The target was a MarR family winged helix-turn-helix transcriptional regulator from Pectinatus haikarae.

Target sequence: MTPNLIRELLDACFYGKQIIEKMPALPLGMKPRHLHVLHAVEILSAQDIVRISDVSKVLRTTMPSITKLINELEELDTLIKNRAYSKDHRVTTVSLTPLGKKYVAKYIHQYHCKLAELLSSLNEQDCRTTVHTLKIMAQLMEKHPIQFKL

Starting nanobody binder, numbered sequentially along the chain: QVQLQESGGGLEQAGDSLRLSCAASGLKLSVLADGWFRQAPGKEREFVAYIYVSTDFIYYTNSVKGRFTISRDNAKNTVYLQMNSLKPEDTAVYYCAREGFKIKNGRFPWSDYWGQGTQVTVSS

This is the structural model for those sequences.
């Protein structure tokens, strides 16, 4: 591993940001963070009833930030908050509306399927190696943060 | 651990129909989607059809739209591909795939699982 190869890896992450930003235009009032919340609710719903705290944990976002996004998504008629009894206390749960499911289907699932076809000429092993390298790099940097005195 | 087992491949004539099945065992993962892929001789594996569990979203590659139908039987943990109006161009090894996840440490560790493939051959 050399400093030049580290610079190349960091430069490649900038291209990764550009690729993510090529996402199609979203409906009025919707941002990529809203889609991430809707997608997380879809995924978590496959296992159990979804609490707001479950979404916060999965997305690694604070409870105030997630609560704000959930309120905005409820205003957009894409998410419903519910009160449910769990044994000895009430909990606030969330679920997708029909419109929320349509948005996940269109802007997440359909988009990913179209990308899979567009990018089908890429070598799959290279893609898997890239995913693995990025994961390990992120994990090591999180576990061993480099900090400088100001 | 998820194991996928495909069945129903064979030799057919153009215009005929065939139904592929993919039975999954090892129910320790939450399922996001099931799909079918195919690989013709000398070609890269290509996308055929996908079905998402919770949004009822289904996607087909253009060459199979209107001819192929993907479906799930949740009770049997099985995904199907109904292949109608078969063409010689549909000749390939067909693979089923499952996108699953398990929540660990507040993260989604994504996994994909593949069957061994079943041969479909369509003669003129």
């Amino acid at each position: 591993m050399t400093p030049n190869l580290i610079r190349e890896l960091l430069d490649a992450c900038f291209y990764g940001k550009q690729i993510i930003e090529k996402m199609p235009a979203l409906p009025l009032g919707m941002k990529p963070r809203h889609l991430h919340v809707l997608h997380a609710v879809e995924i978590l719903s496959a296992q159990d009833i979804v609490r707001i705290s479950d979404v916060s944990k999965v997305l690694r976002t604070t409870m105030p930030s997630i609560t704000k996004l959930i309120n905005e998504l409820e205003e957009l008629d894409t998410l419903i908050k519910n009160r449910a009894y769990s044994k000895d206390h009430r909990v606030t749960t969330v679920s997708l509306t029909p419109l929320g499911k349509k948005y996940v289907a269109k802007y997440i699932h359909q988009y990913h399927c179209k990308l899979a076809e567009l990018l089908s000429s890429l070598n799959e092993q290279d893609c898997r190696t890239t995913v693995h390298t990025l994961k390990i790099m992120a994990q090591l940097m999180e576990k061993h943060p480099i900090q400088f005195k100001l | 651990q998820v194991q996928l087992q495909e069945s129903g491949g064979g030799l057919e004539q153009a215009g005929d129909s065939l139904r592929l099945s993919c039975a999954a065992s090892g129910l320790k993962l939450s399922v996001l989607a099931d799909g079918w892929f195919r690989q013709a001789p000398g070609k890269e594996r290509e996308f055929v059809a996908y079905i998402y569990v919770s949004t009822d979203f289904i996607y087909y590659t253009n060459s199979v739209k209107g001819r192929f139908t993907i479906s799930r039987d949740n009770a049997k943990n099985t995904v199907y591909l109904q292949m109608n109006s078969l063409k010689p161009e549909d000749t390939a090894v067909y693979y089923c795939a499952r996108e699953g996840f398990k929540i660990k440490n507040g993260r989604f560790p994504w996994s994909d699982y593949w069957g061994q493939g079943t041969q479909v051959t369509v003669s003129s």

Nothing here was measured; every structure and outcome is a computed prediction.

The T55S and Y59K variant was predicted to engage the target far less strongly than the starting design, the initial baseline. In the binder's CDR2, Thr55 had rested against target Glu42, Lys101, Val104 and His109. Binder Tyr59 had lain along target helix residues Gln110, Cys113, Lys114 and Glu117, hydrogen-bonding to Glu117. The variant could not be placed reliably, perhaps because a flexible lysine covers a helix face less well than a ring.

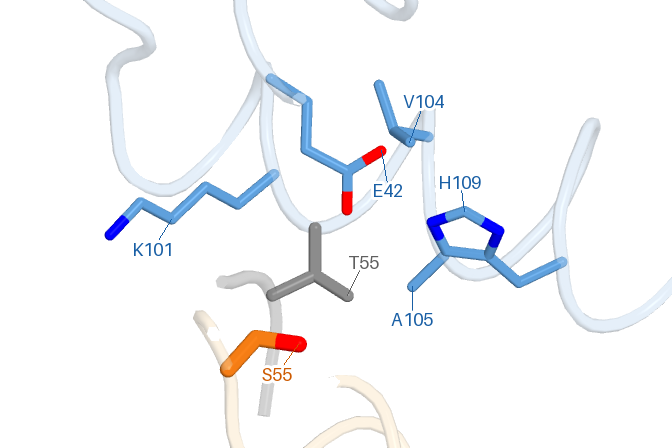
T55S overlaid on the baseline pose, with the old side chain gray, the new one orange and target residues, including Glu42, Val104 and His109, blue. In every panel, a dashed line is a polar contact in that particular model; the description keeps to bonds found in a majority of the models.

Under T55S, Y59I and F101W, predicted binding was far worse. Besides changing the same CDR2 positions, this variant enlarged CDR3 Phe101, which had touched target Ile43 and Gln47. No dependable pose emerged. Isoleucine is hydrophobic but lacks tyrosine's ring and hydroxyl, a possible cause that could not be separated from the other mutations.

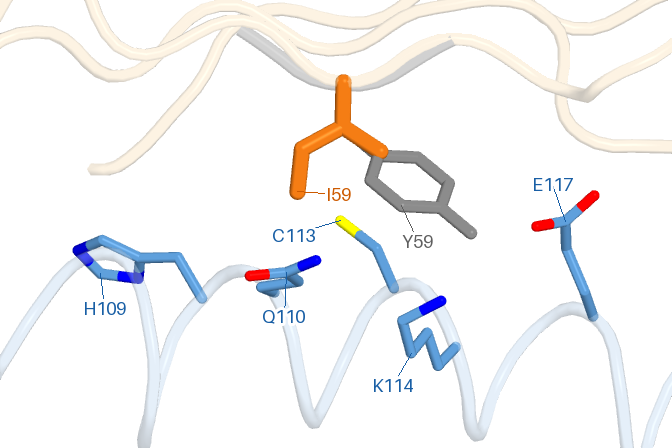
Y59I overlaid on the baseline pose, beside target Gln110, Cys113, Lys114 and Glu117.

When binding was modelled for the R107P, F108L and D112V variant, it was about as strong as for the baseline, which was retained. In CDR3, Arg107 had paired with target Glu142 while lying near the like-charged Arg60. Binder Phe108 had contacted target Ile43, Leu44 and Val58, and binder Asp112 had formed a salt bridge with target Arg128. None of the replacements kept a steady contact, suggesting that these interactions were dispensable or that relief of repulsion offset their loss.

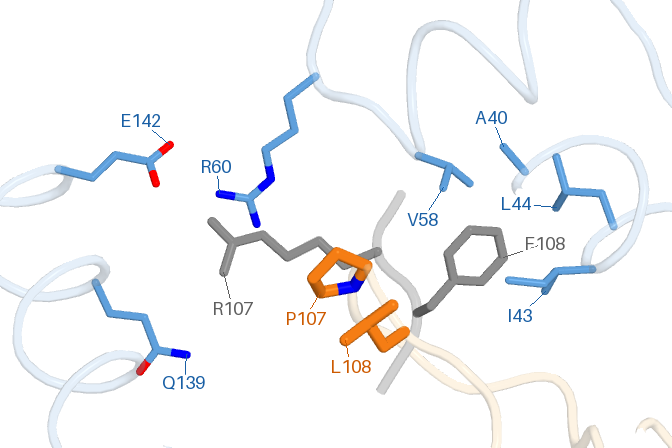
F108L and R107P with target Ile43, Leu44, Val58, Arg60 and Glu142.

The V31L, Y52L and F57V variant was predicted to engage the target much more weakly than the baseline. CDR1 Val31 had made no steady contact, but CDR2 Tyr52 had covered target His109 and Cys113, and binder Phe57 had covered target Ala105, His109 and Gln110. The variant had no reliable pose, plausibly because smaller aliphatic side chains could not replace those aromatic surfaces.

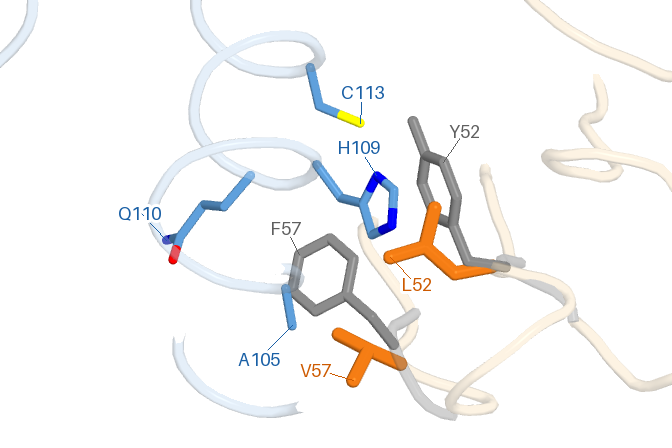
F57V and Y52L overlaid on the baseline pose, with target Ala105, His109, Gln110 and Cys113.

With F57S and F108Y, computed binding was worse. Binder Ser57 only grazed target Ala105 and His109, while binder Tyr108 still reached target Leu44 and Val58 but not Ile43. Binder Tyr59 exchanged its hydrogen bond to target Glu117 for one to the Ala105 backbone. Removing the Phe57 ring may have shifted CDR2, although neither mutation was tested alone.

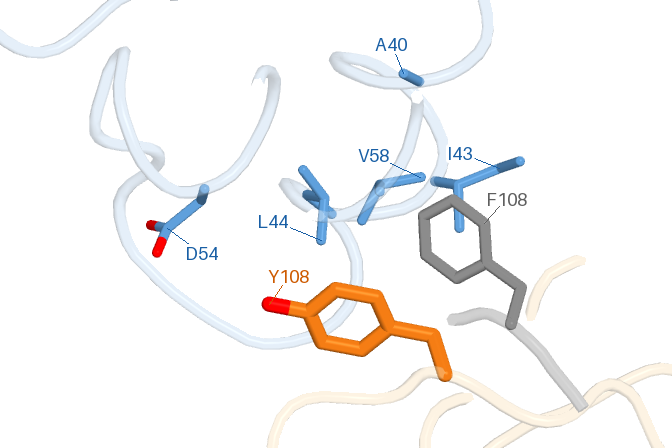
F108Y with target Ile43, Leu44 and Val58.

Assessed for binding, the T55Y and Y59G variant was predicted to be far weaker than the baseline. It put a bulky ring where binder Thr55 had fitted among target Glu42, Val104 and His109, and removed the side chain that had bonded to target Glu117. Either crowding or lost packing could have contributed, but there was no trustworthy pose to tell them apart.

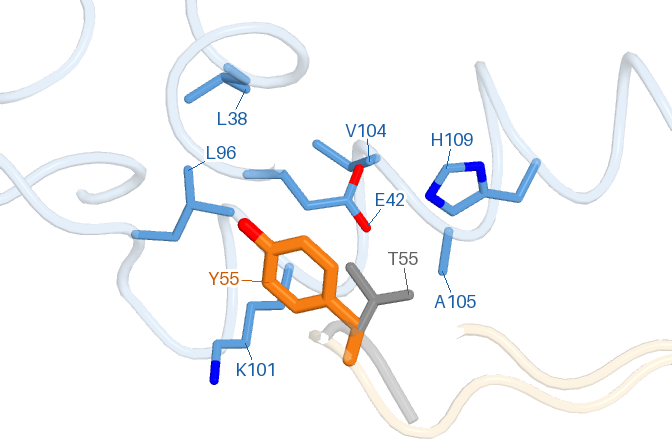
T55Y overlaid on the baseline pose, among target Glu42, Lys101, Val104 and His109.

The Y52N and Y59K variant engaged the target far less strongly than the baseline in the prediction. Both binder tyrosines had pressed against target Cys113, and their polar replacements yielded no reliable pose. Lysine could in principle pair with target Glu117, but that possibility apparently did not compensate for the missing rings.

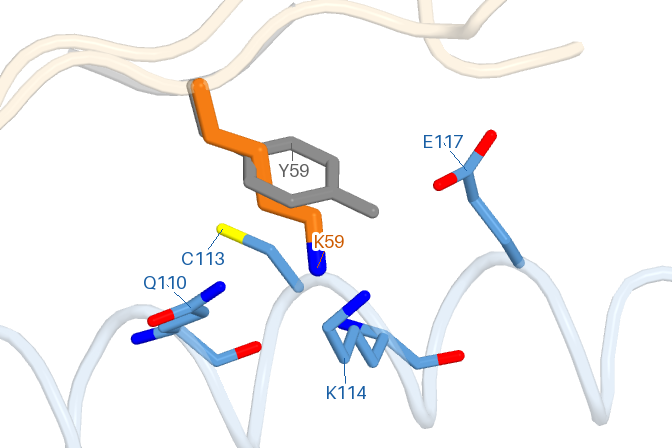
Y59K overlaid on the baseline pose, beside target Gln110, Cys113, Lys114 and Glu117.

Under T55P and D112N, predicted binding was worse. Binder Pro55 merely brushed target Lys101, and binder Asn112 lost the salt bridge to target Arg128, although framework Glu44 gained hydrogen bonds to target Asn123 and the Glu124 backbone. Because that bridge had been lost earlier without a net penalty, proline, which restricts the backbone and here gave up threonine's packing, was the likelier cause.

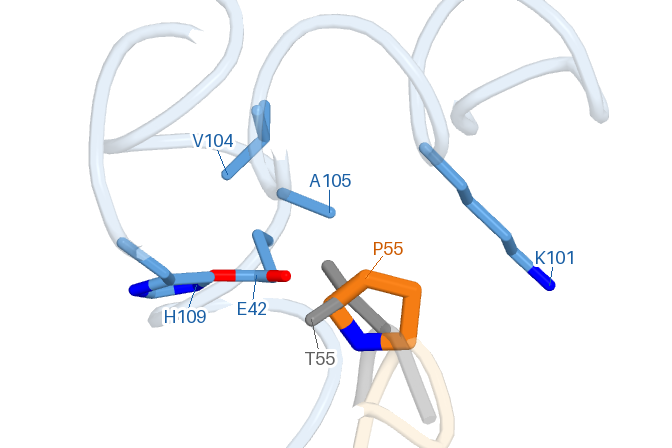
T55P with target Glu42, Lys101, Val104 and His109.

When binding was modelled for the S30P and L32Y variant, it was stronger than for the baseline. In CDR1, Leu32 had scarcely reached target Glu42 and His109, whereas Tyr32 hydrogen-bonded to target His39, Glu42 and His109 and leaned on Glu42 and Ile43. Binder Pro30 stayed against target Gln47 but lost serine's hydrogen bond. The gain probably came from tyrosine extending a hydroxyl into this polar cluster, though proline may also have stiffened the loop. Both mutations entered the baseline.

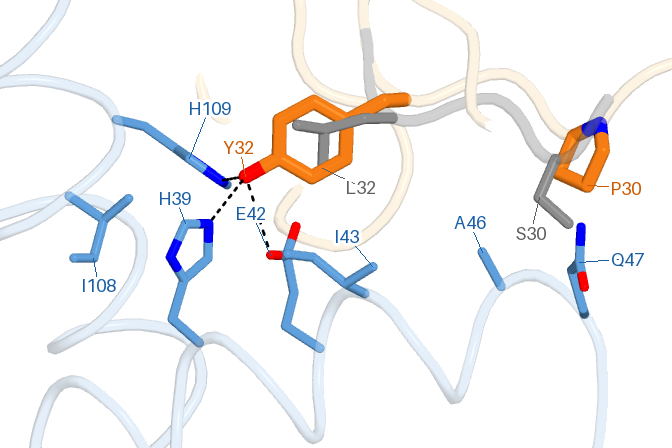
L32Y and S30P with target His39, Glu42, Ile43, Gln47 and His109.

The Y52T and Y59M variant was predicted to engage the target far less strongly than the new baseline. The binder tyrosines had together covered target His109, Cys113, Lys114 and Glu117, and no dependable pose remained. Threonine is short and methionine cannot donate a side-chain hydrogen bond, so the result again suggested a need for these tyrosines.

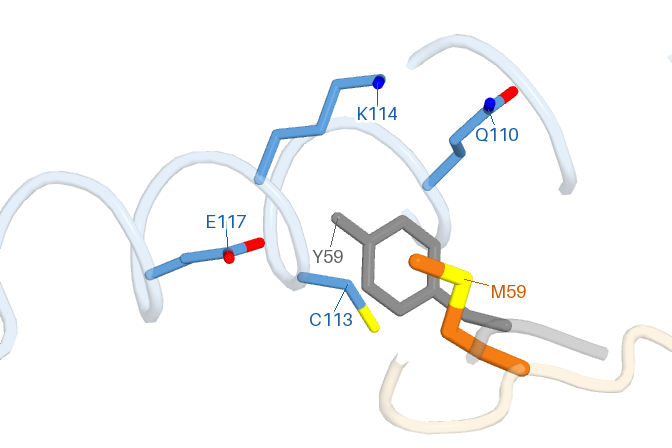
Y59M with target Gln110, Cys113, Lys114 and Glu117.

With S54L and T55D in CDR2, computed binding was worse. Binder Leu54 touched target Glu42 and Ile43 but lacked serine's hydrogen bond to Glu42. Binder Asp55 kept a hydrogen bond to target His109 while placing a negative charge near Glu42. Binder Tyr32 also lost its bonds to target Glu42 and His109, consistent with disruption of the polar network around the glutamate.

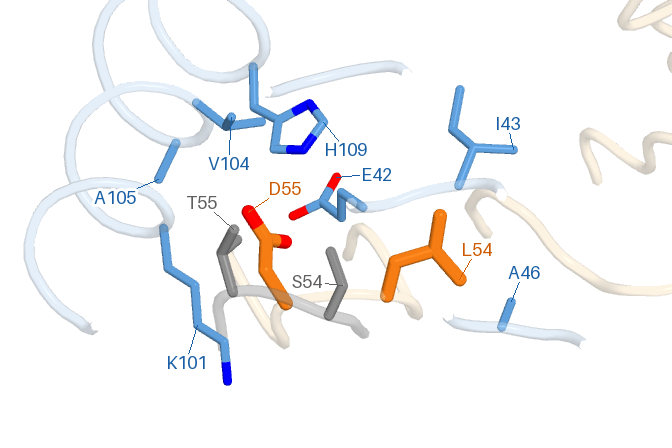
T55D and S54L with target Glu42, Ile43, Val104 and His109.

Assessed for binding, the T55Q, Y59L and F108W variant was predicted to fall far below the baseline. It lengthened compact binder Thr55, removed the tyrosine bonded to target Glu117, and enlarged the CDR3 ring that had met target Ala40, Ile43 and Val58. Without a reliable pose, the contacts could not show which change mattered most.

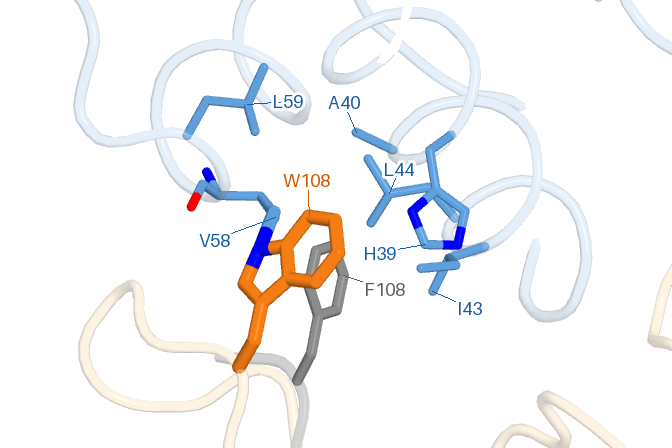
F108W with target Ala40, Ile43, Leu44 and Val58.

The Y32A and F57Y variant engaged the target far less strongly than the baseline in the model. Binder Tyr57 preserved phenylalanine's contacts with target Ala105, His109 and Gln110, whereas binder Ala32 lost all steady contact, including the hydrogen bonds to target His39, Glu42 and His109. This pointed to the loss of Tyr32, although a cost from the added hydroxyl at position 57 was not excluded.

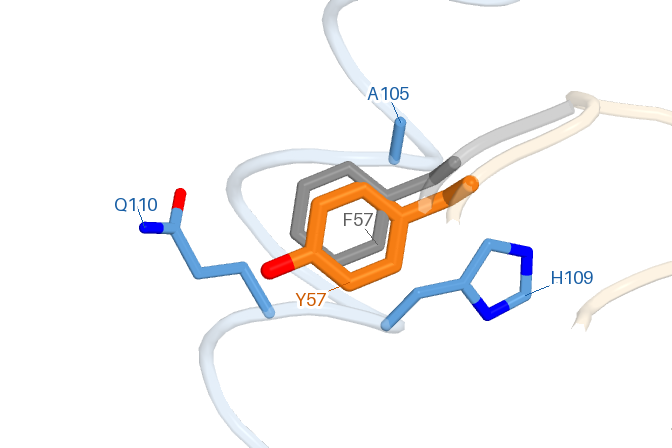
F57Y with target Ala105, His109 and Gln110.

Under V53K, F108I and D112E, predicted binding was better. CDR2 position 53 made no steady contact before or after. Binder Ile108 kept hydrophobic contact with target Ile43 and Val58, though not Ala40, and binder Glu112 preserved the salt bridge to target Arg128 with a longer side chain. The contacts did not explain the gain. All three mutations were carried forward.

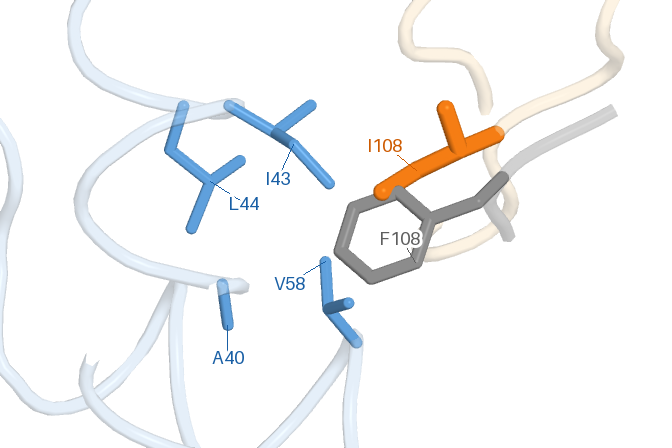
F108I with target Ala40, Ile43, Leu44 and Val58.

When binding was modelled for the Y32L and Y59Q variant, it was far weaker than for the updated baseline. Binder Tyr32 had bonded to target His39, Glu42 and His109, and binder Tyr59 to target Glu117; their replacements gave no reliable pose. Leu32 had allowed a pose in the starting design, so losing Tyr59 probably contributed.

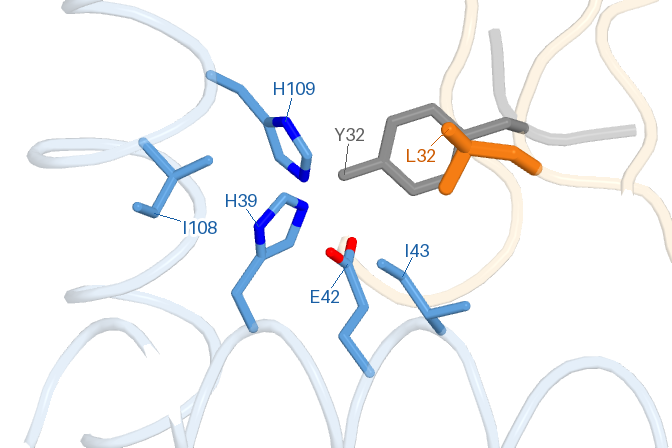
Y32L with target His39, Glu42, Ile43 and His109.

The best design overall carried S30P, L32Y, V53K, F108I and D112E. It was predicted to bind far better than the starting design, with a confidently modelled interface.

Final sequence: QVQLQESGGGLEQAGDSLRLSCAASGLKLPVYADGWFRQAPGKEREFVAYIYKSTDFIYYTNSVKGRFTISRDNAKNTVYLQMNSLKPEDTAVYYCAREGFKIKNGRIPWSEYWGQGTQVTVSS

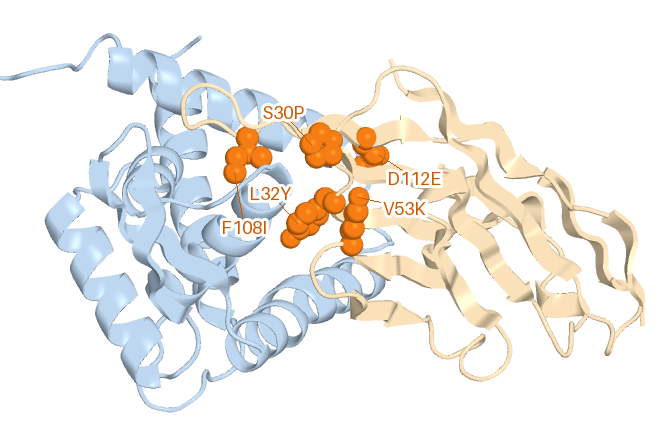
The final complex, with the target pale blue, the binder pale orange and side chains that differ from the start as orange spheres.

The predictions favored aromatic cover along the target helix from Ala105 to Glu117, supplied by binder Tyr52, Phe57 and Tyr59, with Tyr59 also bonding to Glu117. Every variant that replaced one of these fared worse, although each carried other mutations too. At the target's His39, Glu42 and His109 cluster, they favored neutral hydrogen-bonding side chains: a long-reaching tyrosine at binder position 32, supported by small Ser54 and Thr55.

CDR3 appeared more tolerant at positions 107, 108 and 112. The best design covered the target's hydrophobic Ile43, Leu44 and Val58 patch with binder Phe101, Ile103, Ile108 and Trp110, and paired binder Arg45 and Glu112 with target Glu124 and Arg128, respectively. The predictions argued against removing those CDR2 rings, shortening Tyr32, or placing a hydrophobic side chain at binder position 54 or bulk, proline or negative charge at 55, close to target Glu42.